# Mutating a minibinder against cytidine deaminase

A tyrosine sits just after a proline in one of the loops of cytidine deaminase, offering a broad aromatic ring and a hydroxyl to a potential partner. This enzyme, which converts cytidine to uridine, is the target here for an 89-residue minibinder.

Target sequence: MGKLMSLTDADCEKLLAAAVQASAHAYAPYSRYKVGAALLSADGRIFSGCNVENENIGSGICAERTAVVKAISEGATNFVACAVACATDFRCYPCGLCRQFLSEFGAGLIIIVREENGYSIKTIGELLPKP

Starting binder: GSHPNYLSREEIRRMFQELRSLISRARTRGQILKYIHMYKMLVFVIHYKGLMSEEDLRKYHAFLMDLDDRAMRGESKEELLRFIDELIQ

Folding the sequences together gives this model.
Amino acid sequence: MGKLMSLTDADCEKLLAAAVQASAHAYAPYSRYKVGAALLSADGRIFSGCNVENENIGSGICAERTAVVKAISEGATNFVACAVACATDFRCYPCGLCRQFLSEFGAGLIIIVREENGYSIKTIGELLPKP
Amino acid sequence: GSHPNYLSREEIRRMFQELRSLISRARTRGQILKYIHMYKMLVFVIHYKGLMSEEDLRKYHAFLMDLDDRAMRGESKEELLRFIDELIQ
């Protein structure tokens, strides 16, 4: 029984739009690859984040982590969904490190990404390697 | 390609041979995923510096996305290395 039953198309599009808007603030001077995320907490608040690159490519922080850190710092700890989007037409998808980080907050966390014709939904549990 | 500012075919080949080497020596799936992520970002950096065409960027980014998906599906290290070999052959 999934949280998918509680999210409407309008909810998903709103989160994706927020993710796109957040990507505009990304600090990506090295790759110019700008990613945004919008994290929906159980209390209804939406926390946006963007990627922040470092001169050492491996030392940056992803948009998803930025959104989670902001949410936790504001006292929200129970999450329903996370939308991930780019400013470009490249497909955005959480990397393995971000998948592991997000899984801390429940395997049932819904991940929403833009597709050619709409969007796709999977749980974070579906996106992790099998135990 | 042959474009004066772009990396040569051999230089790109060496870039993917280095990724192959990193994956070959990796001890965990997490390390493999980290290396793949680093190379996904690296191709954008190379393109932004004017050293790779947009066409090649899309090709190599798509390849690296497929490699990432294969690693997440639990394909063996040997299978991942063979997939890279198909690109650099």

Every structure and binding effect below is inferred by computation, not observed in an experiment. Mutations are always in the binder, and each trial builds on the best design so far. At first that is the starting design, which cannot be placed reliably on the target, so its residues have no known contacts.

## Trial 1: M41L+F44N

In helix 2, a flexible methionine becomes a branched leucine and an aromatic ring becomes a small amide. Compared with the starting design, this produces looser predicted binding. The variant has no reliable placement either. Lost hydrophobic surface is a plausible cause, and both mutations are dropped.

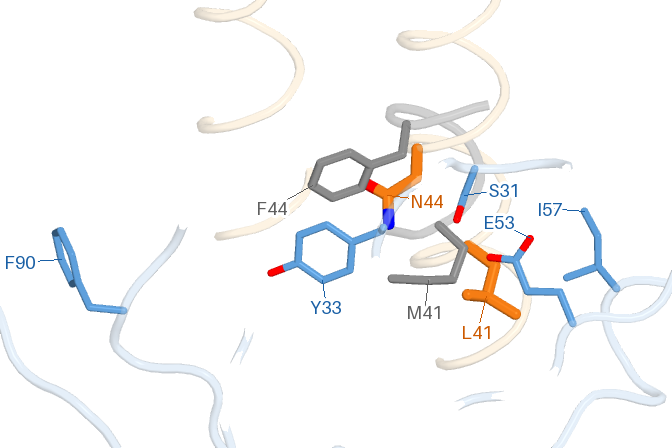
M41L+F44N near target S31, Y33, E53 and I57, with old side chains in gray, new ones in orange and target residues in blue. These views use one predicted model apiece and draw its polar contacts as dashes; the text counts only contacts that most of the models share.

## Trial 2: K34E+V45E

Two glutamates enter helix 2, one reversing a charge and one replacing a small hydrophobic residue. The model indicates impaired binding. The binder's position stays uncertain, though a charge at 45 would be costly if that spot needs to be buried.

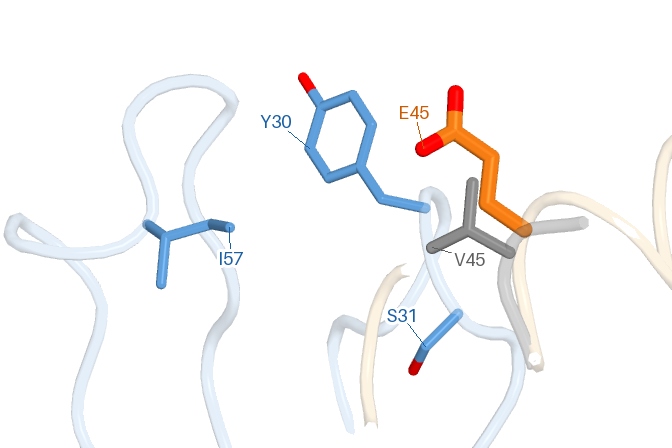
V45E beside target Y30, S31 and I57.

## Trial 3: H37M+F44I

Two rings on helix 2 give way to nonaromatic, hydrophobic side chains. Scoring suggests poorer binding, again without trustworthy contacts. Hydrophobicity alone may not be enough at these positions.

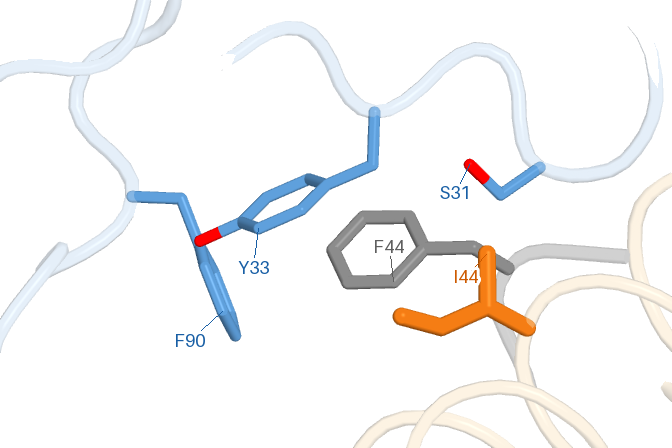
F44I beside target S31, Y33 and F90.

## Trial 4: R29G+M41E+V45T

Helix 2 gains a glycine near its start and two polar residues farther along. The predicted result is looser binding, with no settled orientation. Glycine may loosen the helix, or the polar pair may spoil a hydrophobic face.

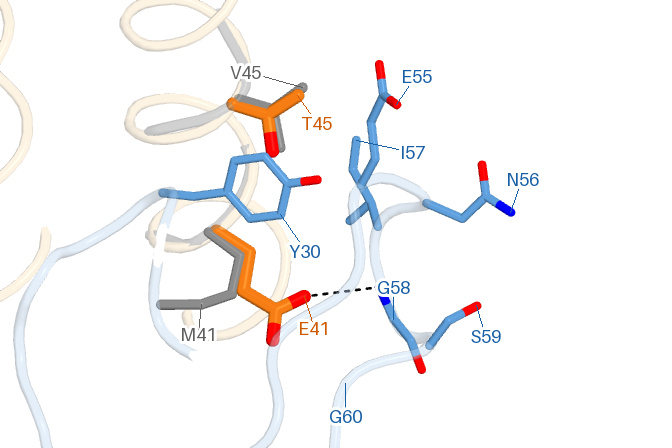
M41E+V45T near target Y30, E55 and I57.

## Trial 5: L57A+M72Y

On helix 3, a leucine shrinks and a methionine becomes aromatic. Modelled binding is essentially unaltered, and the placement remains unclear. The mutations could be harmless or could cancel out, and neither is kept.

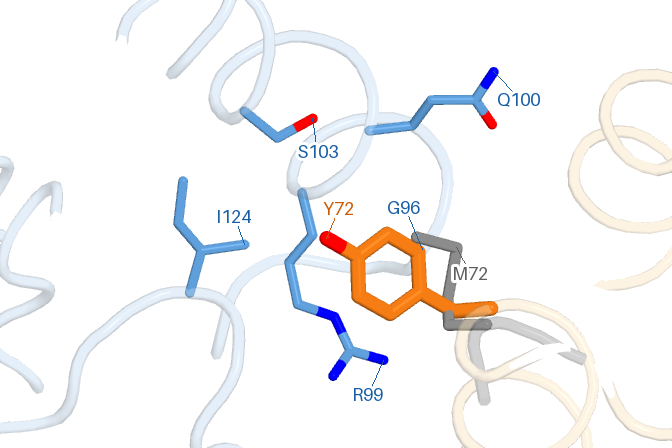
M72Y near target G96, R99 and Q100.

## Trial 6: M41G+F44I+Y48W

Along one face of helix 2, these remove a side chain, replace a ring with a branched group and enlarge another ring. Scoring suggests poorer binding. No dependable contacts emerge, but glycine in mid-helix could cost both packing surface and stability.

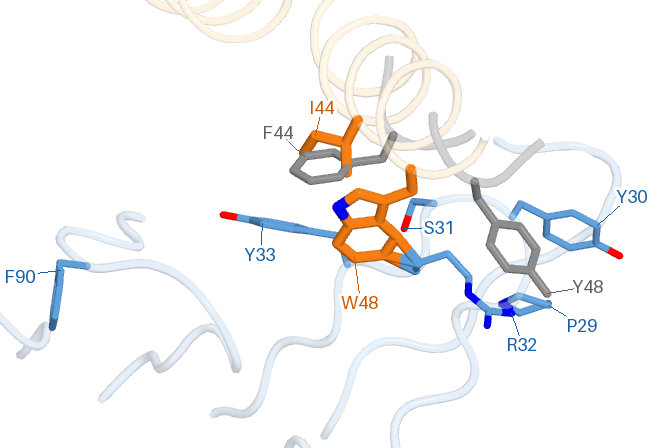
Y48W+F44I near target P29, Y30, S31 and Y33.

## Trial 7: R29E+L33M+F44N

A charge reversal and a conservative hydrophobic swap accompany asparagine at 44, all on helix 2. Binding is predicted to be looser, and the complex stays unresolved. F44N is shared with trial 1, which makes it a suspect without isolating it.

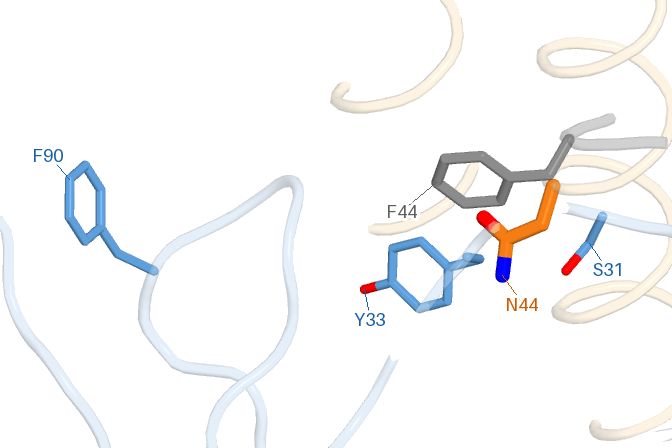
F44N beside target S31, Y33 and F90.

## Trial 8: L33D+Y48L+R58N

Helix 2 gains an acid and loses a ring, while helix 3 loses a positive charge. The model points to impaired binding. No contacts can be assigned, although aspartate is a poor helix former and a drastic substitute for leucine.

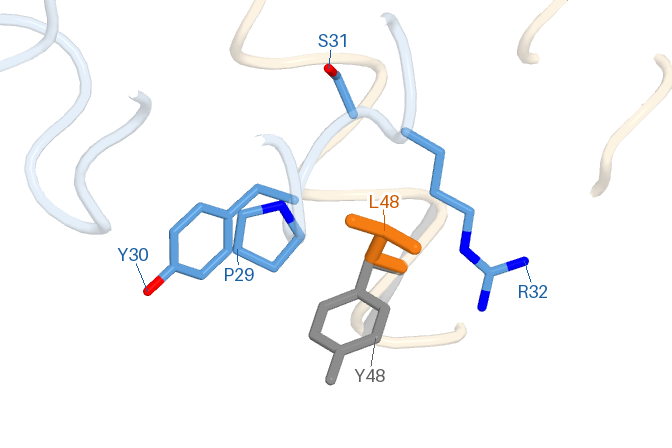
Y48L near target P29, Y30, S31 and R32.

## Trial 9: L33H+Y48Q

The same two helix 2 positions now take neutral polar side chains. Scoring suggests poorer binding, with the docking still ambiguous. Together with trial 8, this hints that leucine at 33, a ring at 48, or both are useful.

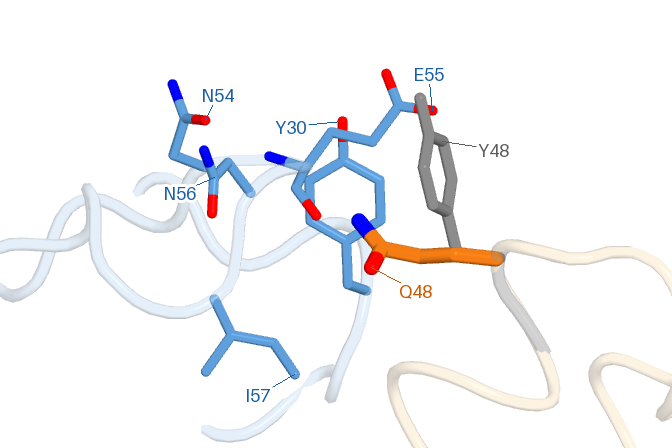
Y48Q near target Y30, E55 and I57.

## Trial 10: L57H+R58F+H61Q

This cluster on helix 3 makes 57 polar, makes 58 hydrophobic and puts an amide at 61. It produces looser predicted binding. There is no credible interface to explain why.

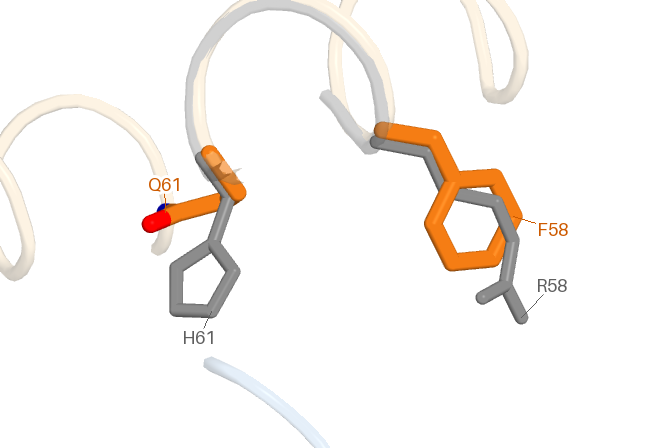
R58F+H61Q, with no target residue close enough to draw.

## Trial 11: F44T+Y48Q

Two aromatic residues one turn apart on helix 2 become smaller and polar. Modelled binding is impaired, and the binder still finds no definite site. Stripping both rings probably removes a useful packing surface.

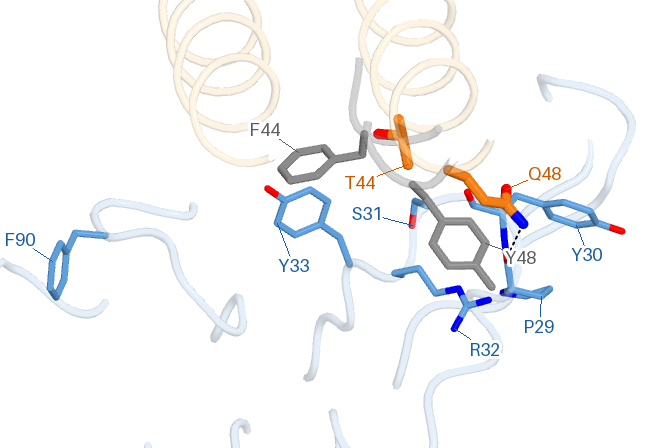
F44T+Y48Q near target P29, Y30, S31 and Y33.

## Trial 12: F44L+R58Q+D68N

Leucine replaces the ring at 44, and two charged residues on helix 3 become amides. Scoring suggests poorer binding. These are fairly mild substitutions, and without a firm placement the cause stays open.

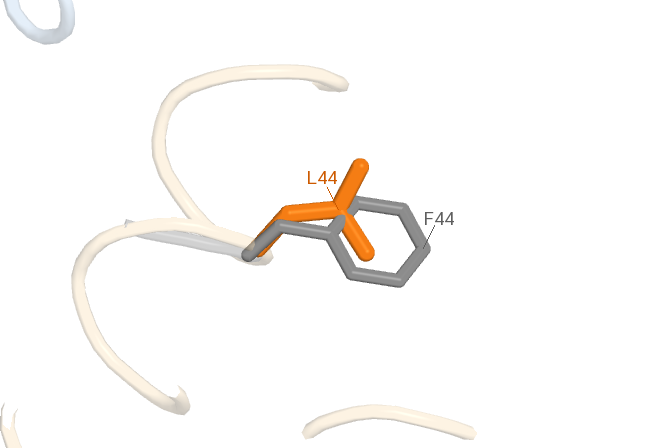
F44L, with no target residue close enough to draw.

## Trial 13: R29H+F44L

Leucine at 44 is now paired with histidine near the start of helix 2. Predicted binding is looser, and contacts remain undefined. Isoleucine and leucine have both accompanied losses at 44, so the flat shape of phenylalanine may matter.

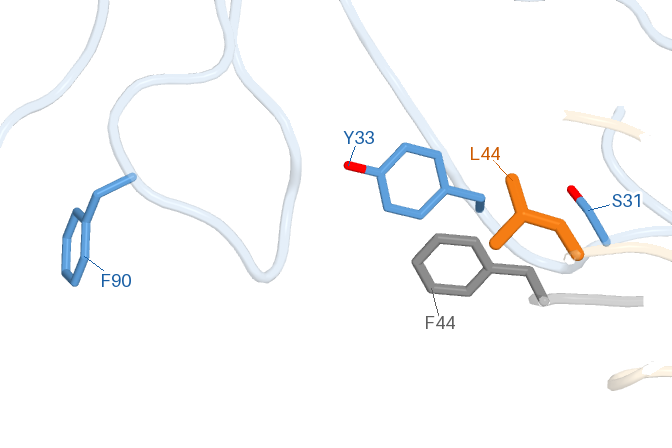
F44L beside target S31, Y33 and F90.

## Trial 14: F44Q+V45F

On helix 2, the phenyl ring effectively moves one position along, leaving glutamine behind. The model indicates impaired binding, with no clear docking. One step turns a side chain about 100 degrees around a helix, so a ring at 45 is unlikely to stand in for one at 44.

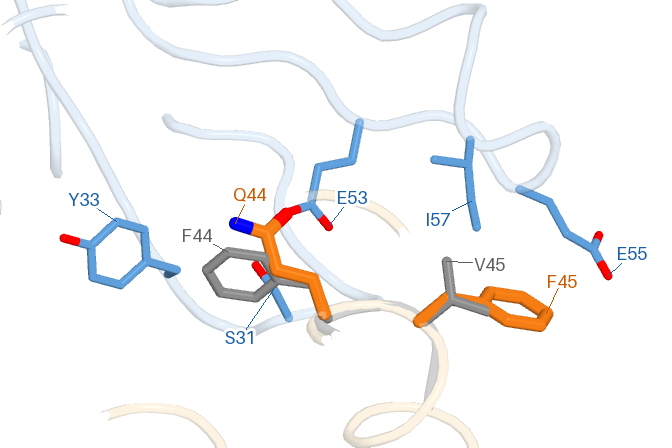
F44Q+V45F near target S31, Y33, E55 and I57.

## Trial 15: R29P+Y48W

Proline enters near the start of helix 2, and a larger ring replaces the tyrosine toward its other end. Neither old residue has established contacts. Scoring suggests better binding, and this becomes the best design so far.

The binder now has a credible placement, with its W48 resting against target Y30. Its P29 makes no consistent contact. The indole may supply useful aromatic packing, while proline, often tolerated in a helix's first turn, could act through the backbone. Y48W was also part of the predicted loss in trial 6, so it is no guarantee of a gain.

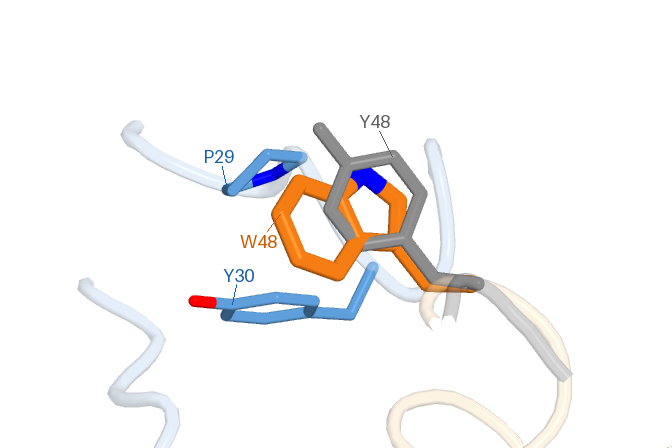
Y48W beside target P29 and Y30.

## Trial 16: W48Y+M72S

Binder W48, which lies against target Y30, returns to tyrosine. Binder M72 on helix 3, which contacts target G96 and R99, shrinks to serine. Compared with the best design so far, this produces much tighter predicted binding, and both mutations are carried forward.

Y48 touches target P29 as well as Y30, while S72 keeps only the contact with R99. Tyrosine may fit the proline and aromatic ring of that loop more neatly. A smaller residue at 72 may also let helix 3 settle against the target, but the two effects cannot be separated.

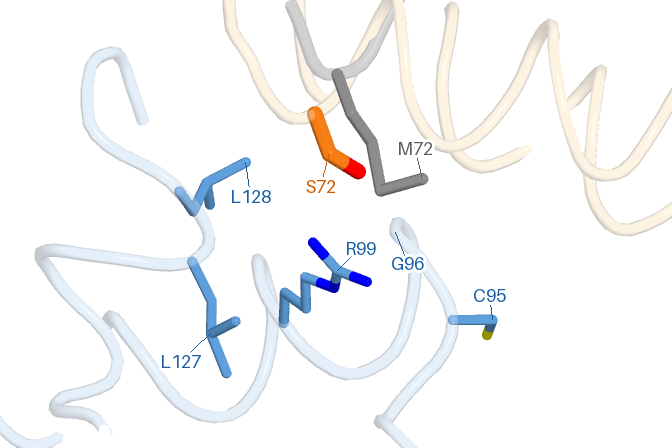
M72S near target C95, G96, R99 and L128.

## Trial 17: V45A+D68E

Binder V45 on helix 2 sits against target Y30 and E55, and binder D68 on helix 3 hydrogen bonds to the backbone of target G96. The first loses two methyl groups and the second grows by one methylene. Modelled binding is severely impaired, so neither mutation is kept.

The binder no longer docks reliably. Alanine may leave a gap beside the target ring, and glutamate may overshoot the hydrogen bond despite keeping the charge. Either would show how a conservative swap can upset a close fit.

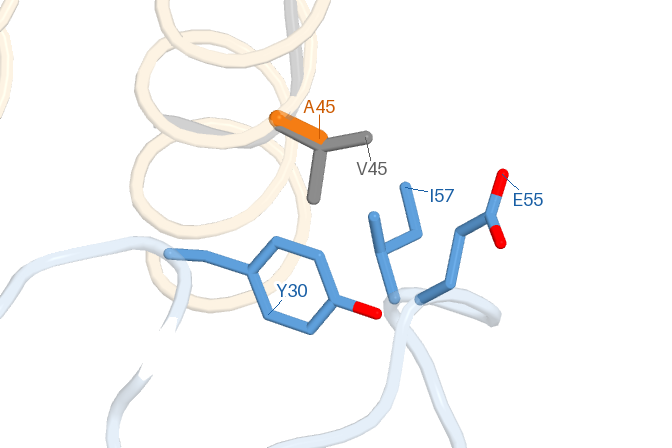
V45A beside target Y30, E55 and I57.

## Trial 18: P29R+D69Y+R73M

Binder P29, which only grazes target K130 and P131, reverts to arginine. On helix 3, D69 has no persistent target contact and becomes tyrosine, while R73 just brushes target P129 and becomes methionine. Scoring suggests better binding, and all three mutations are kept.

R29 now lies along target L128 and P131 and hydrogen bonds to the backbone of P129. Binder M73 nestles against that same proline. Y69 still has no lasting contact, and binder S72 loses its contact with target R99. The gain plausibly comes from a better grip on the target's proline-rich tail, where long side chains can cover nonpolar surface, though no mutation is isolated.

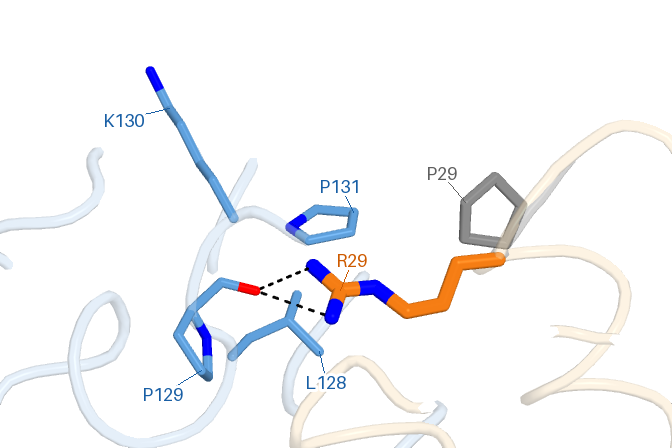
P29R beside target L128, P129, K130 and P131.

## The overall best design

Trial 18 gives the best design: GSHPNYLSREEIRRMFQELRSLISRARTRGQILKYIHMYKMLVFVIHYKGLMSEEDLRKYHAFLMDLDYRASMGESKEELLRFIDELIQ

It is predicted to bind far better than the start, with a confidently modelled interface. Positions 29 and 48 are back to their original residues, leaving M72S+D69Y+R73M as the net difference.

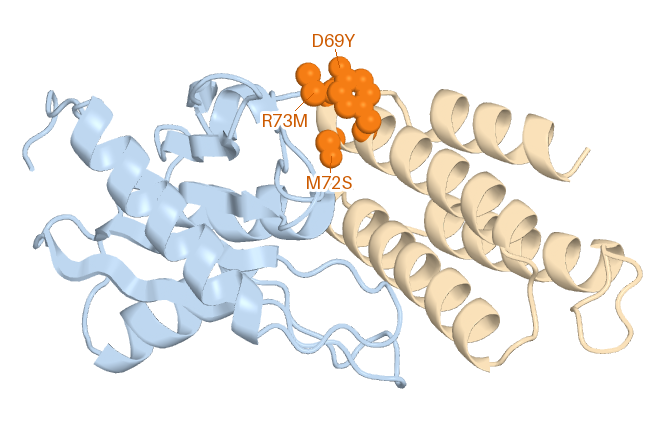
The whole final complex, with the target in pale blue, the binder in pale orange and side chains that differ from the start as orange spheres.

## What this target wants from a binder

The predictions favor an aromatic and hydrophobic face on helix 2 against the target's loops. Binder F44 meets target Y30, S31 and Y33, Y48 covers target P29 and Y30, and V45 fits against Y30 and E55. Binder M38, M41 and L42 gather around target I57, with M41 also reaching E53. Binder K49 adds a salt bridge to target E55.

Farther along the site, the model places binder L33 on target G96 and H37 on L97, with the short acid D68 bonding to the G96 backbone. At the target's tail, it favors arginine at 29 for both packing and a hydrogen bond, alongside hydrophobic methionine at 73. Serine at 72 and tyrosine at 69 belong to the favored combination, but final contacts explain neither.

The predictions argue against replacing F44, M41, V45, L33 or D68, or removing the ring at 48, since every variant that does so fares worse. All of those mutations come with others, so treat this as a pattern rather than proof for each position. The favored course is to preserve that packing face, keep new charges out of it and extend contacts toward the target's tail.